Scientist: How can a nanobody grip a helical surface that mixes oily side chains with polar and charged ones? Burying the first kind pays, but the others need partners once they lose their water. Our target is a tetratricopeptide repeat-containing protein from Thiohalomonas denitrificans.

The target sequence is: MIKPVRRAVFFGLILASLVSGCAMQPPTPATTPQNPAVAELLAAASAETSAGRFPQAIAVLERALRIEPRNPLLWQELARVYLQRGDYRQAEQMAARSNSWVGSNRSLLAENWRIIGAAREQRGDPTGARAAFERAAQLEHL

The starting nanobody is: QVQLQESGGGLVQPGGSLRLSCAASGTIISSLVLGWYRQAPGKERELVASITGSGTTNYAESVEGRFTISRDNVKNTLYLQMNSLKPEDTAMYYCRDFLRNSWGQGTQVTVSS

Colleague: All structures and binding outcomes here are computed, with none measured. Numbering is sequential along each chain, not by an antibody scheme. Replacements always belong to the binder, and the residues they contact belong to the target.

Scientist: Round one makes G53R and N101R. Gly53's backbone hydrogen-bonds to Gln84, while Asn101 grazes Arg114 and Phe133. What happens?

Colleague: Predicted affinity falls sharply, with no reliable binding arrangement. Arginine might crowd the CDR2 loop or repel target Arg114.

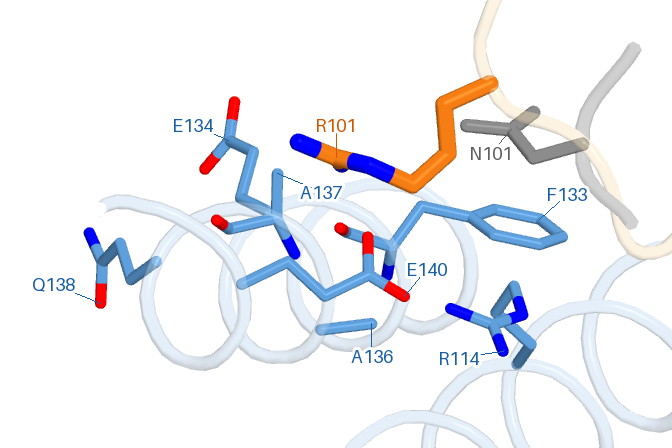
N101R overlaid on the earlier pose near target Arg114 and Phe133, with old side chain gray, new orange and target blue. Each close-up shows one of several predicted models, with close polar atoms joined by dashes; some don't hold up in repeat predictions, and the text doesn't count them.

Scientist: And V33D, N58S and L99A? Val33 rests against Leu83, and Asn58 bonds to Gln122's backbone. Leu99 contacts Leu83 and Ile115, its backbone bonding to Arg114.

Colleague: They are predicted to impair binding severely, leaving the placement uncertain. Adding charge and removing bulk beside target Leu83 could both spoil hydrophobic contact.

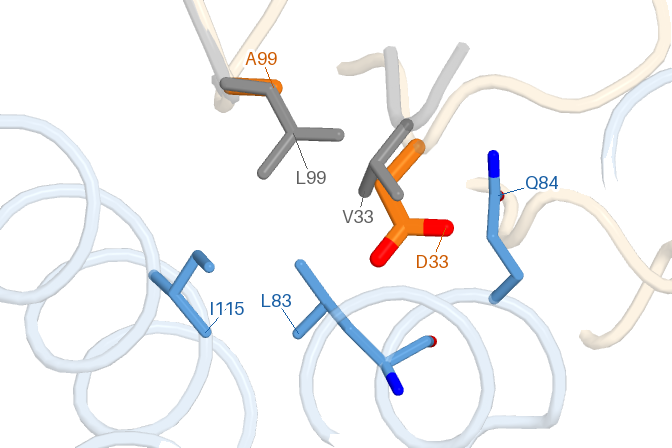
L99A and V33D overlaid on the earlier pose, with target Leu83 and Ile115.

Scientist: What about L32H and R100Q? Leu32 only brushes Gln84, and Arg100 brushes Arg114.

Colleague: Predicted affinity plunges, and no dependable complex emerges. Such faint contacts don't explain it.

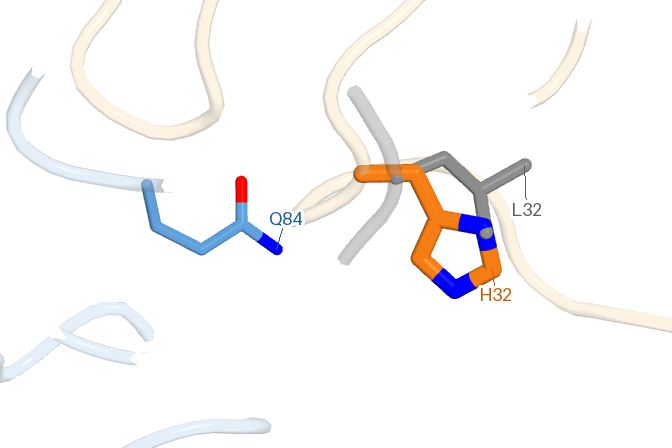
L32H overlaid on the earlier pose, with target Gln84.

Scientist: Next come S54Q and F98M. Ser54 touches Phe54 and bonds to Gln84's backbone through both backbone and side chain. Phe98 lies against Ala118, Glu121 and Phe133.

Colleague: Predicted affinity rises, making this the current lead. Gln54 loses the side-chain bond but adds contact with Arg85, while Met98 retains only Ala118. Flexible methionine may fit more easily, though neither replacement is tested alone.

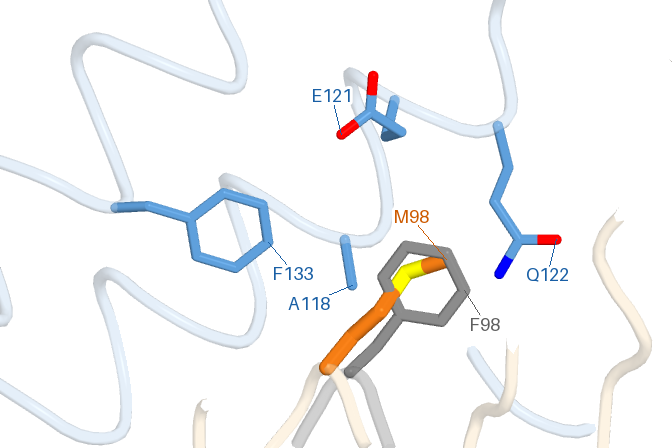
F98M with target Ala118, Glu121 and Phe133.

Scientist: How do T52I, M98W and L99F fare? Thr52 bonds to Gln84's backbone and contacts Gln84 and Tyr88. Met98 meets Ala118, and Leu99 meets Leu83 and Ile115.

Colleague: Predicted affinity falls steeply, without a trustworthy arrangement. Adjacent aromatic rings may overcrowd CDR3.

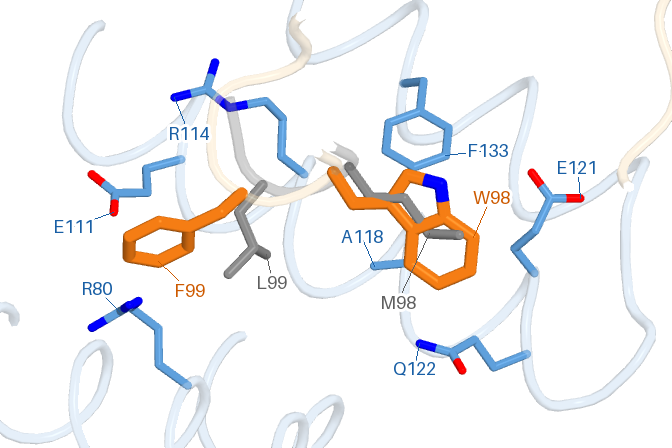
L99F and M98W overlaid on the earlier pose, with target Arg114 and Ala118.

Scientist: Round six pairs L32F, at the light Gln84 contact, with N58S, where asparagine bonds to Gln122's backbone. The result?

Colleague: The pair is predicted to impair binding greatly, and the placement is unresolved. Serine may be too short for that bond, but phenylalanine could also disturb CDR1.

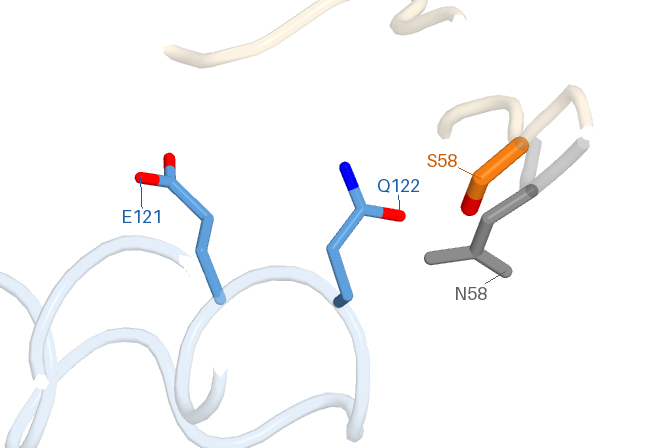
N58S with target Glu121 and Gln122.

Scientist: And I28T with V33K? Ile28 skims target Ser50, and Val33 sits against Leu83.

Colleague: Predicted affinity drops heavily, with no credible complex. As with aspartate earlier, a charge beside target Leu83 is probably costly.

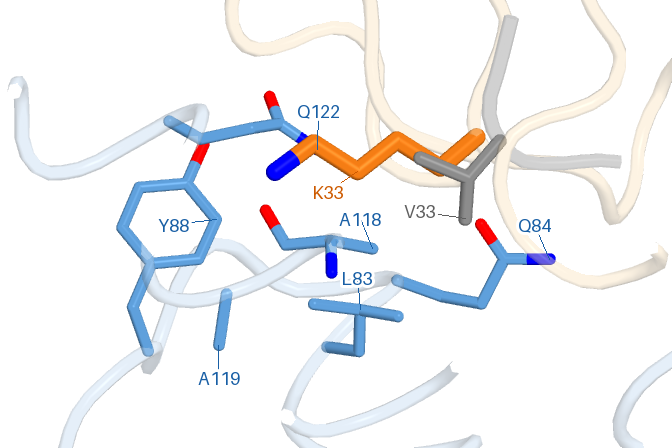
V33K overlaid on the earlier pose, with target Leu83 and Ala118.

Scientist: What about I28L, at that same faint contact, with L99E, replacing the leucine against Leu83 and Ile115?

Colleague: Again predicted affinity falls far, and the arrangement is doubtful. Burying glutamate against hydrocarbon seems the likelier problem.

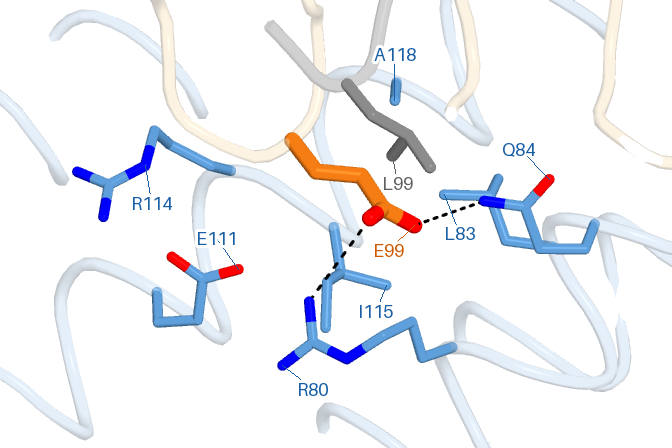
L99E with target Leu83, Arg114 and Ile115.

Scientist: Round nine combines I28K, S31Y and M98A. Ile28 grazes target Ser50, Ser31 rests on it and bonds to Gln84 through its backbone, and Met98 contacts Ala118. How does it do?

Colleague: It is predicted to impair binding substantially. Tyr31 keeps serine's contacts, but Lys28 has no lasting partner and Ala98 scarcely reaches Ala118 and Glu121. Lost packing at 98 may contribute.

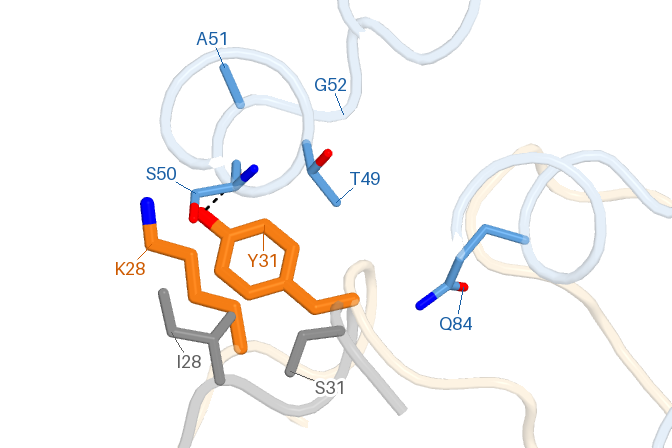
S31Y and I28K with target Ser50 and Gln84.

Scientist: And Q54S with T56A? Gln54 contacts Phe54 and Arg85 and bonds to Gln84 backbone to backbone. Thr56 brushes Arg85, Gly86 and Tyr88.

Colleague: Predicted affinity rises, and this becomes the current lead. Ser54 regains its side-chain bond, and Ala56 grazes Tyr88 and Gln122. Binder Asn58 adds a bond to Glu121's backbone and contact with Gln122, while Met98 reaches Glu121. Smaller side chains may let CDR2 settle closer.

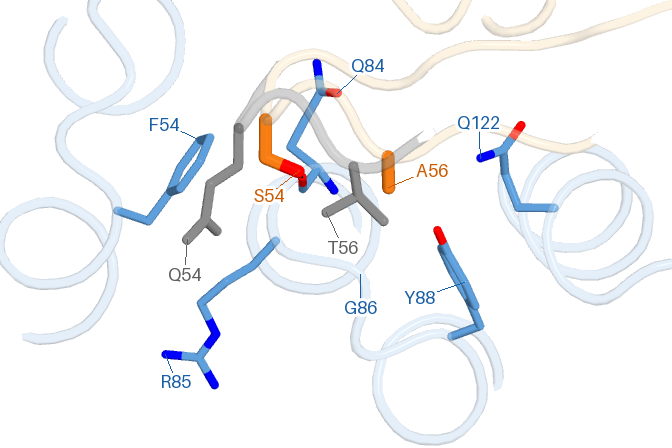
Q54S and T56A with target Phe54, Gln84 and Tyr88.

Scientist: What of T52I with N101D? Thr52 bonds to Gln84's backbone and touches Gln84, Tyr88 and Gln122. Asn101 skims Arg114.

Colleague: They are predicted to improve binding, and both join the current lead. Ile52 keeps those neighbors without the hydrogen bond, though binder Asn58 loses its packing against Gln122. Isoleucine may suit Tyr88's ring, and Asp101, still only skimming Arg114, may complement its charge. Round five's loss therefore probably involved the CDR3 replacements.

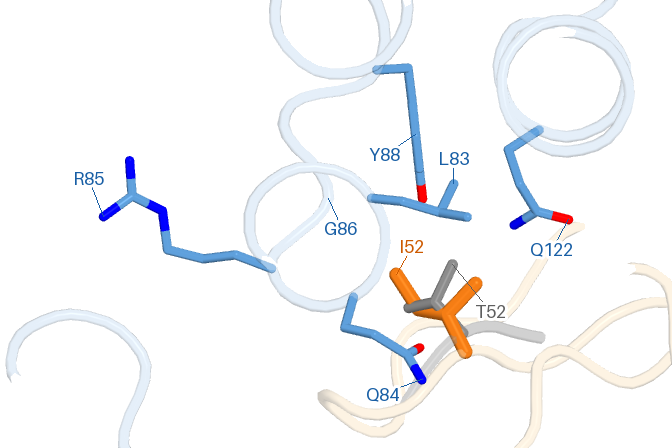
T52I with target Gln84, Tyr88 and Gln122.

Scientist: Next are I29F and A56K, where neither old residue has a persistent partner. Any effect?

Colleague: Predicted affinity is essentially unchanged, so neither is kept. Phe29 stays clear of the target, Lys56 brushes Gly86, and binder Asn58 gains a bond to Gln122's backbone. Both positions seem peripheral.

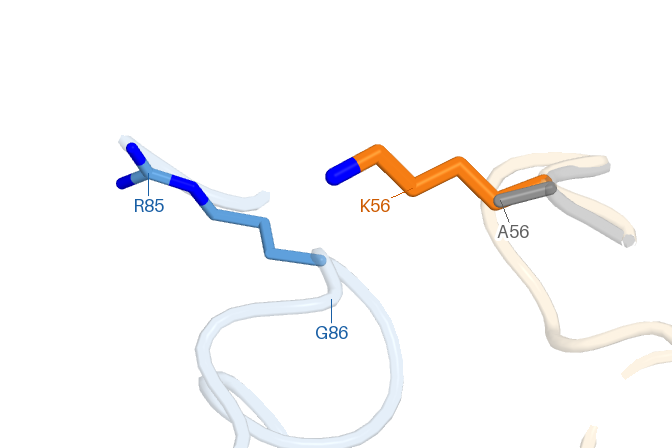
A56K with target Arg85 and Gly86.

Scientist: How about S50Y and L99Y? Binder Ser50 hydrogen-bonds to Gln122, and Leu99 lies against Leu83 and Ile115.

Colleague: Predicted affinity tumbles, with no convincing placement. Tyrosine may be too bulky at either position.

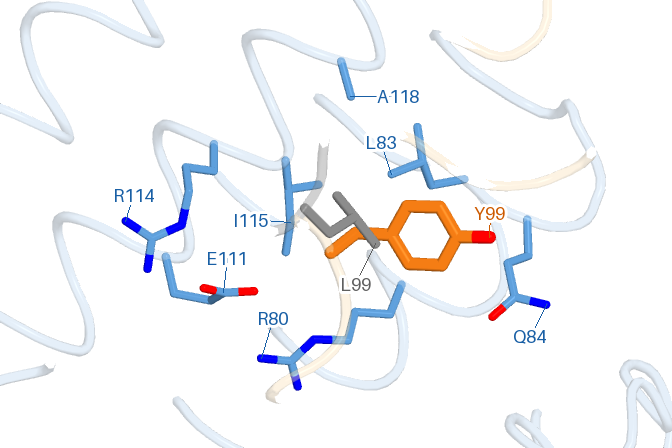
L99Y with target Leu83, Arg114 and Ile115.

Scientist: And S50R, G53E and S54T? Binder Ser50 bonds to Gln122, Gly53 and Ser54 bond to Gln84, and Ser54 touches Arg85.

Colleague: These are predicted to impair binding severely, leaving the complex poorly defined. Enlarging all three could disrupt close hydrogen bonding.

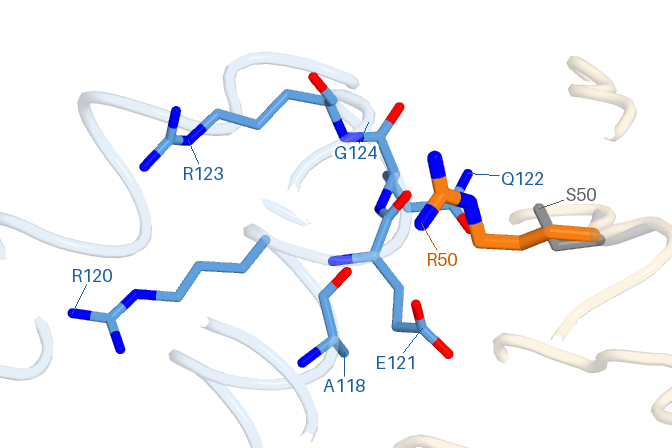
S50R overlaid on the earlier pose, with target Glu121 and Gln122.

Scientist: Round fifteen brings S31L, A56K and R100S. Ser31 contacts target Ser50 and bonds to Gln84, Ala56 has no regular partner, and Arg100 grazes Arg114. What follows?

Colleague: Predicted affinity rises, and all three enter the current lead. Leu31 preserves serine's contacts, Lys56 brushes Gly86 and Tyr88, and Ser100 grazes Arg114. Binder Arg96 gains a salt bridge to Glu121. Leucine may bury more surface, or losing Arg100 may ease repulsion, although R100Q accompanied a loss earlier.

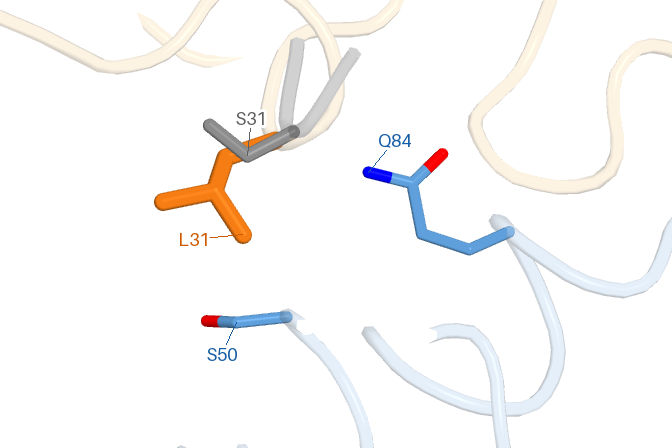
S31L with target Ser50 and Gln84.

Scientist: What about L32P, I52L and G53D? Leu32 skims Gln84, Ile52 contacts Gln84 and Tyr88, and Gly53's backbone bonds to Gln84.

Colleague: Predicted affinity falls. Pro32 and Asp53 make backbone bonds to Gln84, and Lys56 rests against Gly86. But Leu52 loses Tyr88, Leu31 loses its contacts, and Ser54's bonding to Gln84 rearranges. The loops apparently fit less snugly.

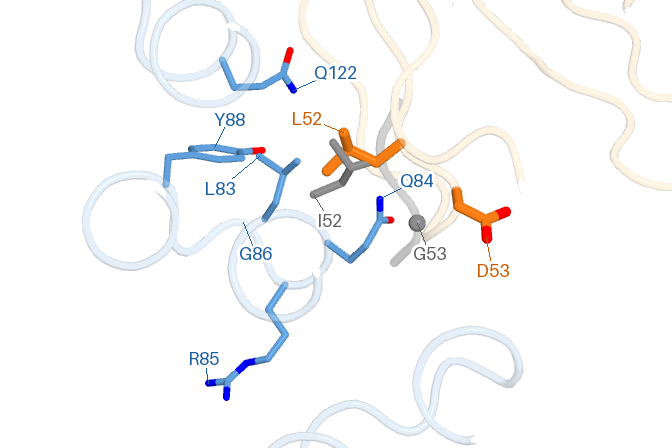
I52L and G53D with target Gln84 and Tyr88.

Scientist: And L32W, I52G and S54T? Leu32 brushes Gln84, Ile52 meets Gln84 and Tyr88, and Ser54 touches Phe54 while bonding to Gln84.

Colleague: Predicted affinity falls sharply, and the binder shifts. Trp32 loses touch, Gly52 only skims Tyr88 and Gln122, and Thr54 contacts Arg85 instead. Despite new contacts from Val33 and Asn58, Gly53 loses its Gln84 bond, Tyr37 its packing against Glu121, and Arg96 its salt bridge. CDR2 probably no longer anchors the arrangement.

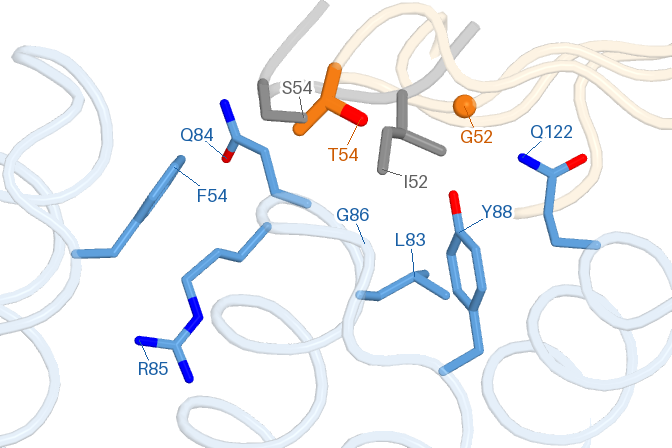
I52G and S54T with target Phe54, Gln84 and Tyr88.

Scientist: How do V33T and K56V do? Val33 lies against Leu83, and Lys56 grazes Gly86 and Tyr88.

Colleague: They are predicted to impair binding greatly, with no reliable placement. Threonine has valine's shape, so even a hydroxyl may be unwelcome beside target Leu83, though K56V could contribute.

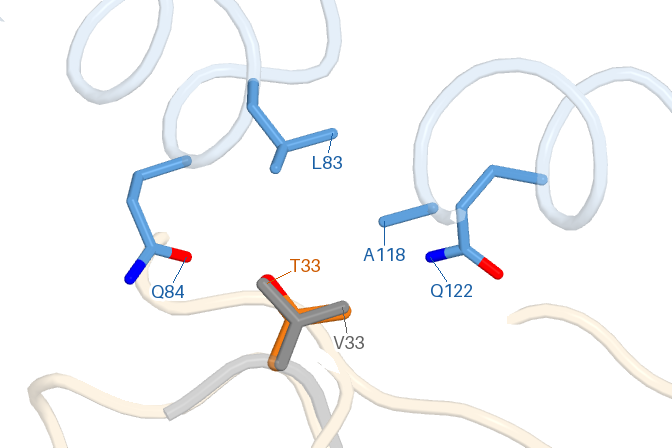
V33T overlaid on the earlier pose, with target Leu83 and Ala118.

Scientist: Which design comes out best?

Colleague: Round fifteen's, carrying S31L, T52I, T56K, F98M, R100S and N101D. Its interface is confidently modelled, and its predicted affinity is far above the start's.

Its sequence is: QVQLQESGGGLVQPGGSLRLSCAASGTIISLLVLGWYRQAPGKERELVASIIGSGKTNYAESVEGRFTISRDNVKNTLYLQMNSLKPEDTAMYYCRDMLSDSWGQGTQVTVSS

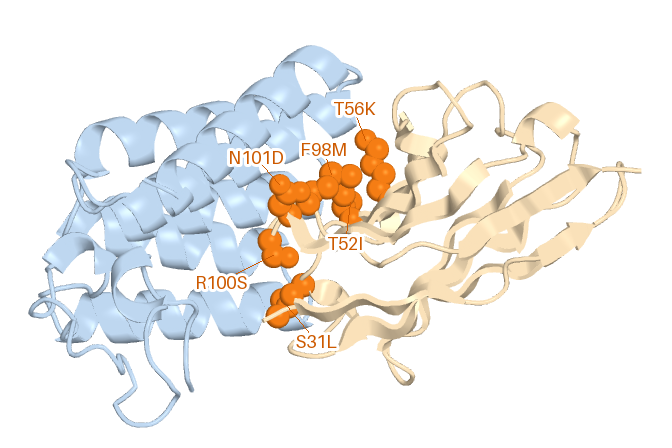
The final complex, target pale blue and binder pale orange, with changed side chains as orange spheres.

Scientist: So what does this target want from a binder?

Colleague: The predictions favor aliphatic side chains on its hydrophobic patches: Val33 and Leu99 against target Leu83, Ile52 against Tyr88, and Met98 against Ala118, Glu121 and Phe133.

They also favor a close polar fit. The backbones of binder Leu31, Gly53 and Ser54 bond to Gln84, while binder Ser50 and Asn58 engage Gln122. Binder Tyr37 and Arg96 pair with Glu121, and Glu44 with Arg130, though those three are never varied.

Positions 29 and 56 look more forgiving. The predictions argue against polarity at 33, charge, rings or shortening at 99, bulk at 50 and 53, and replacing Leu32. Since every round combines replacements, each of these preferences remains an inference.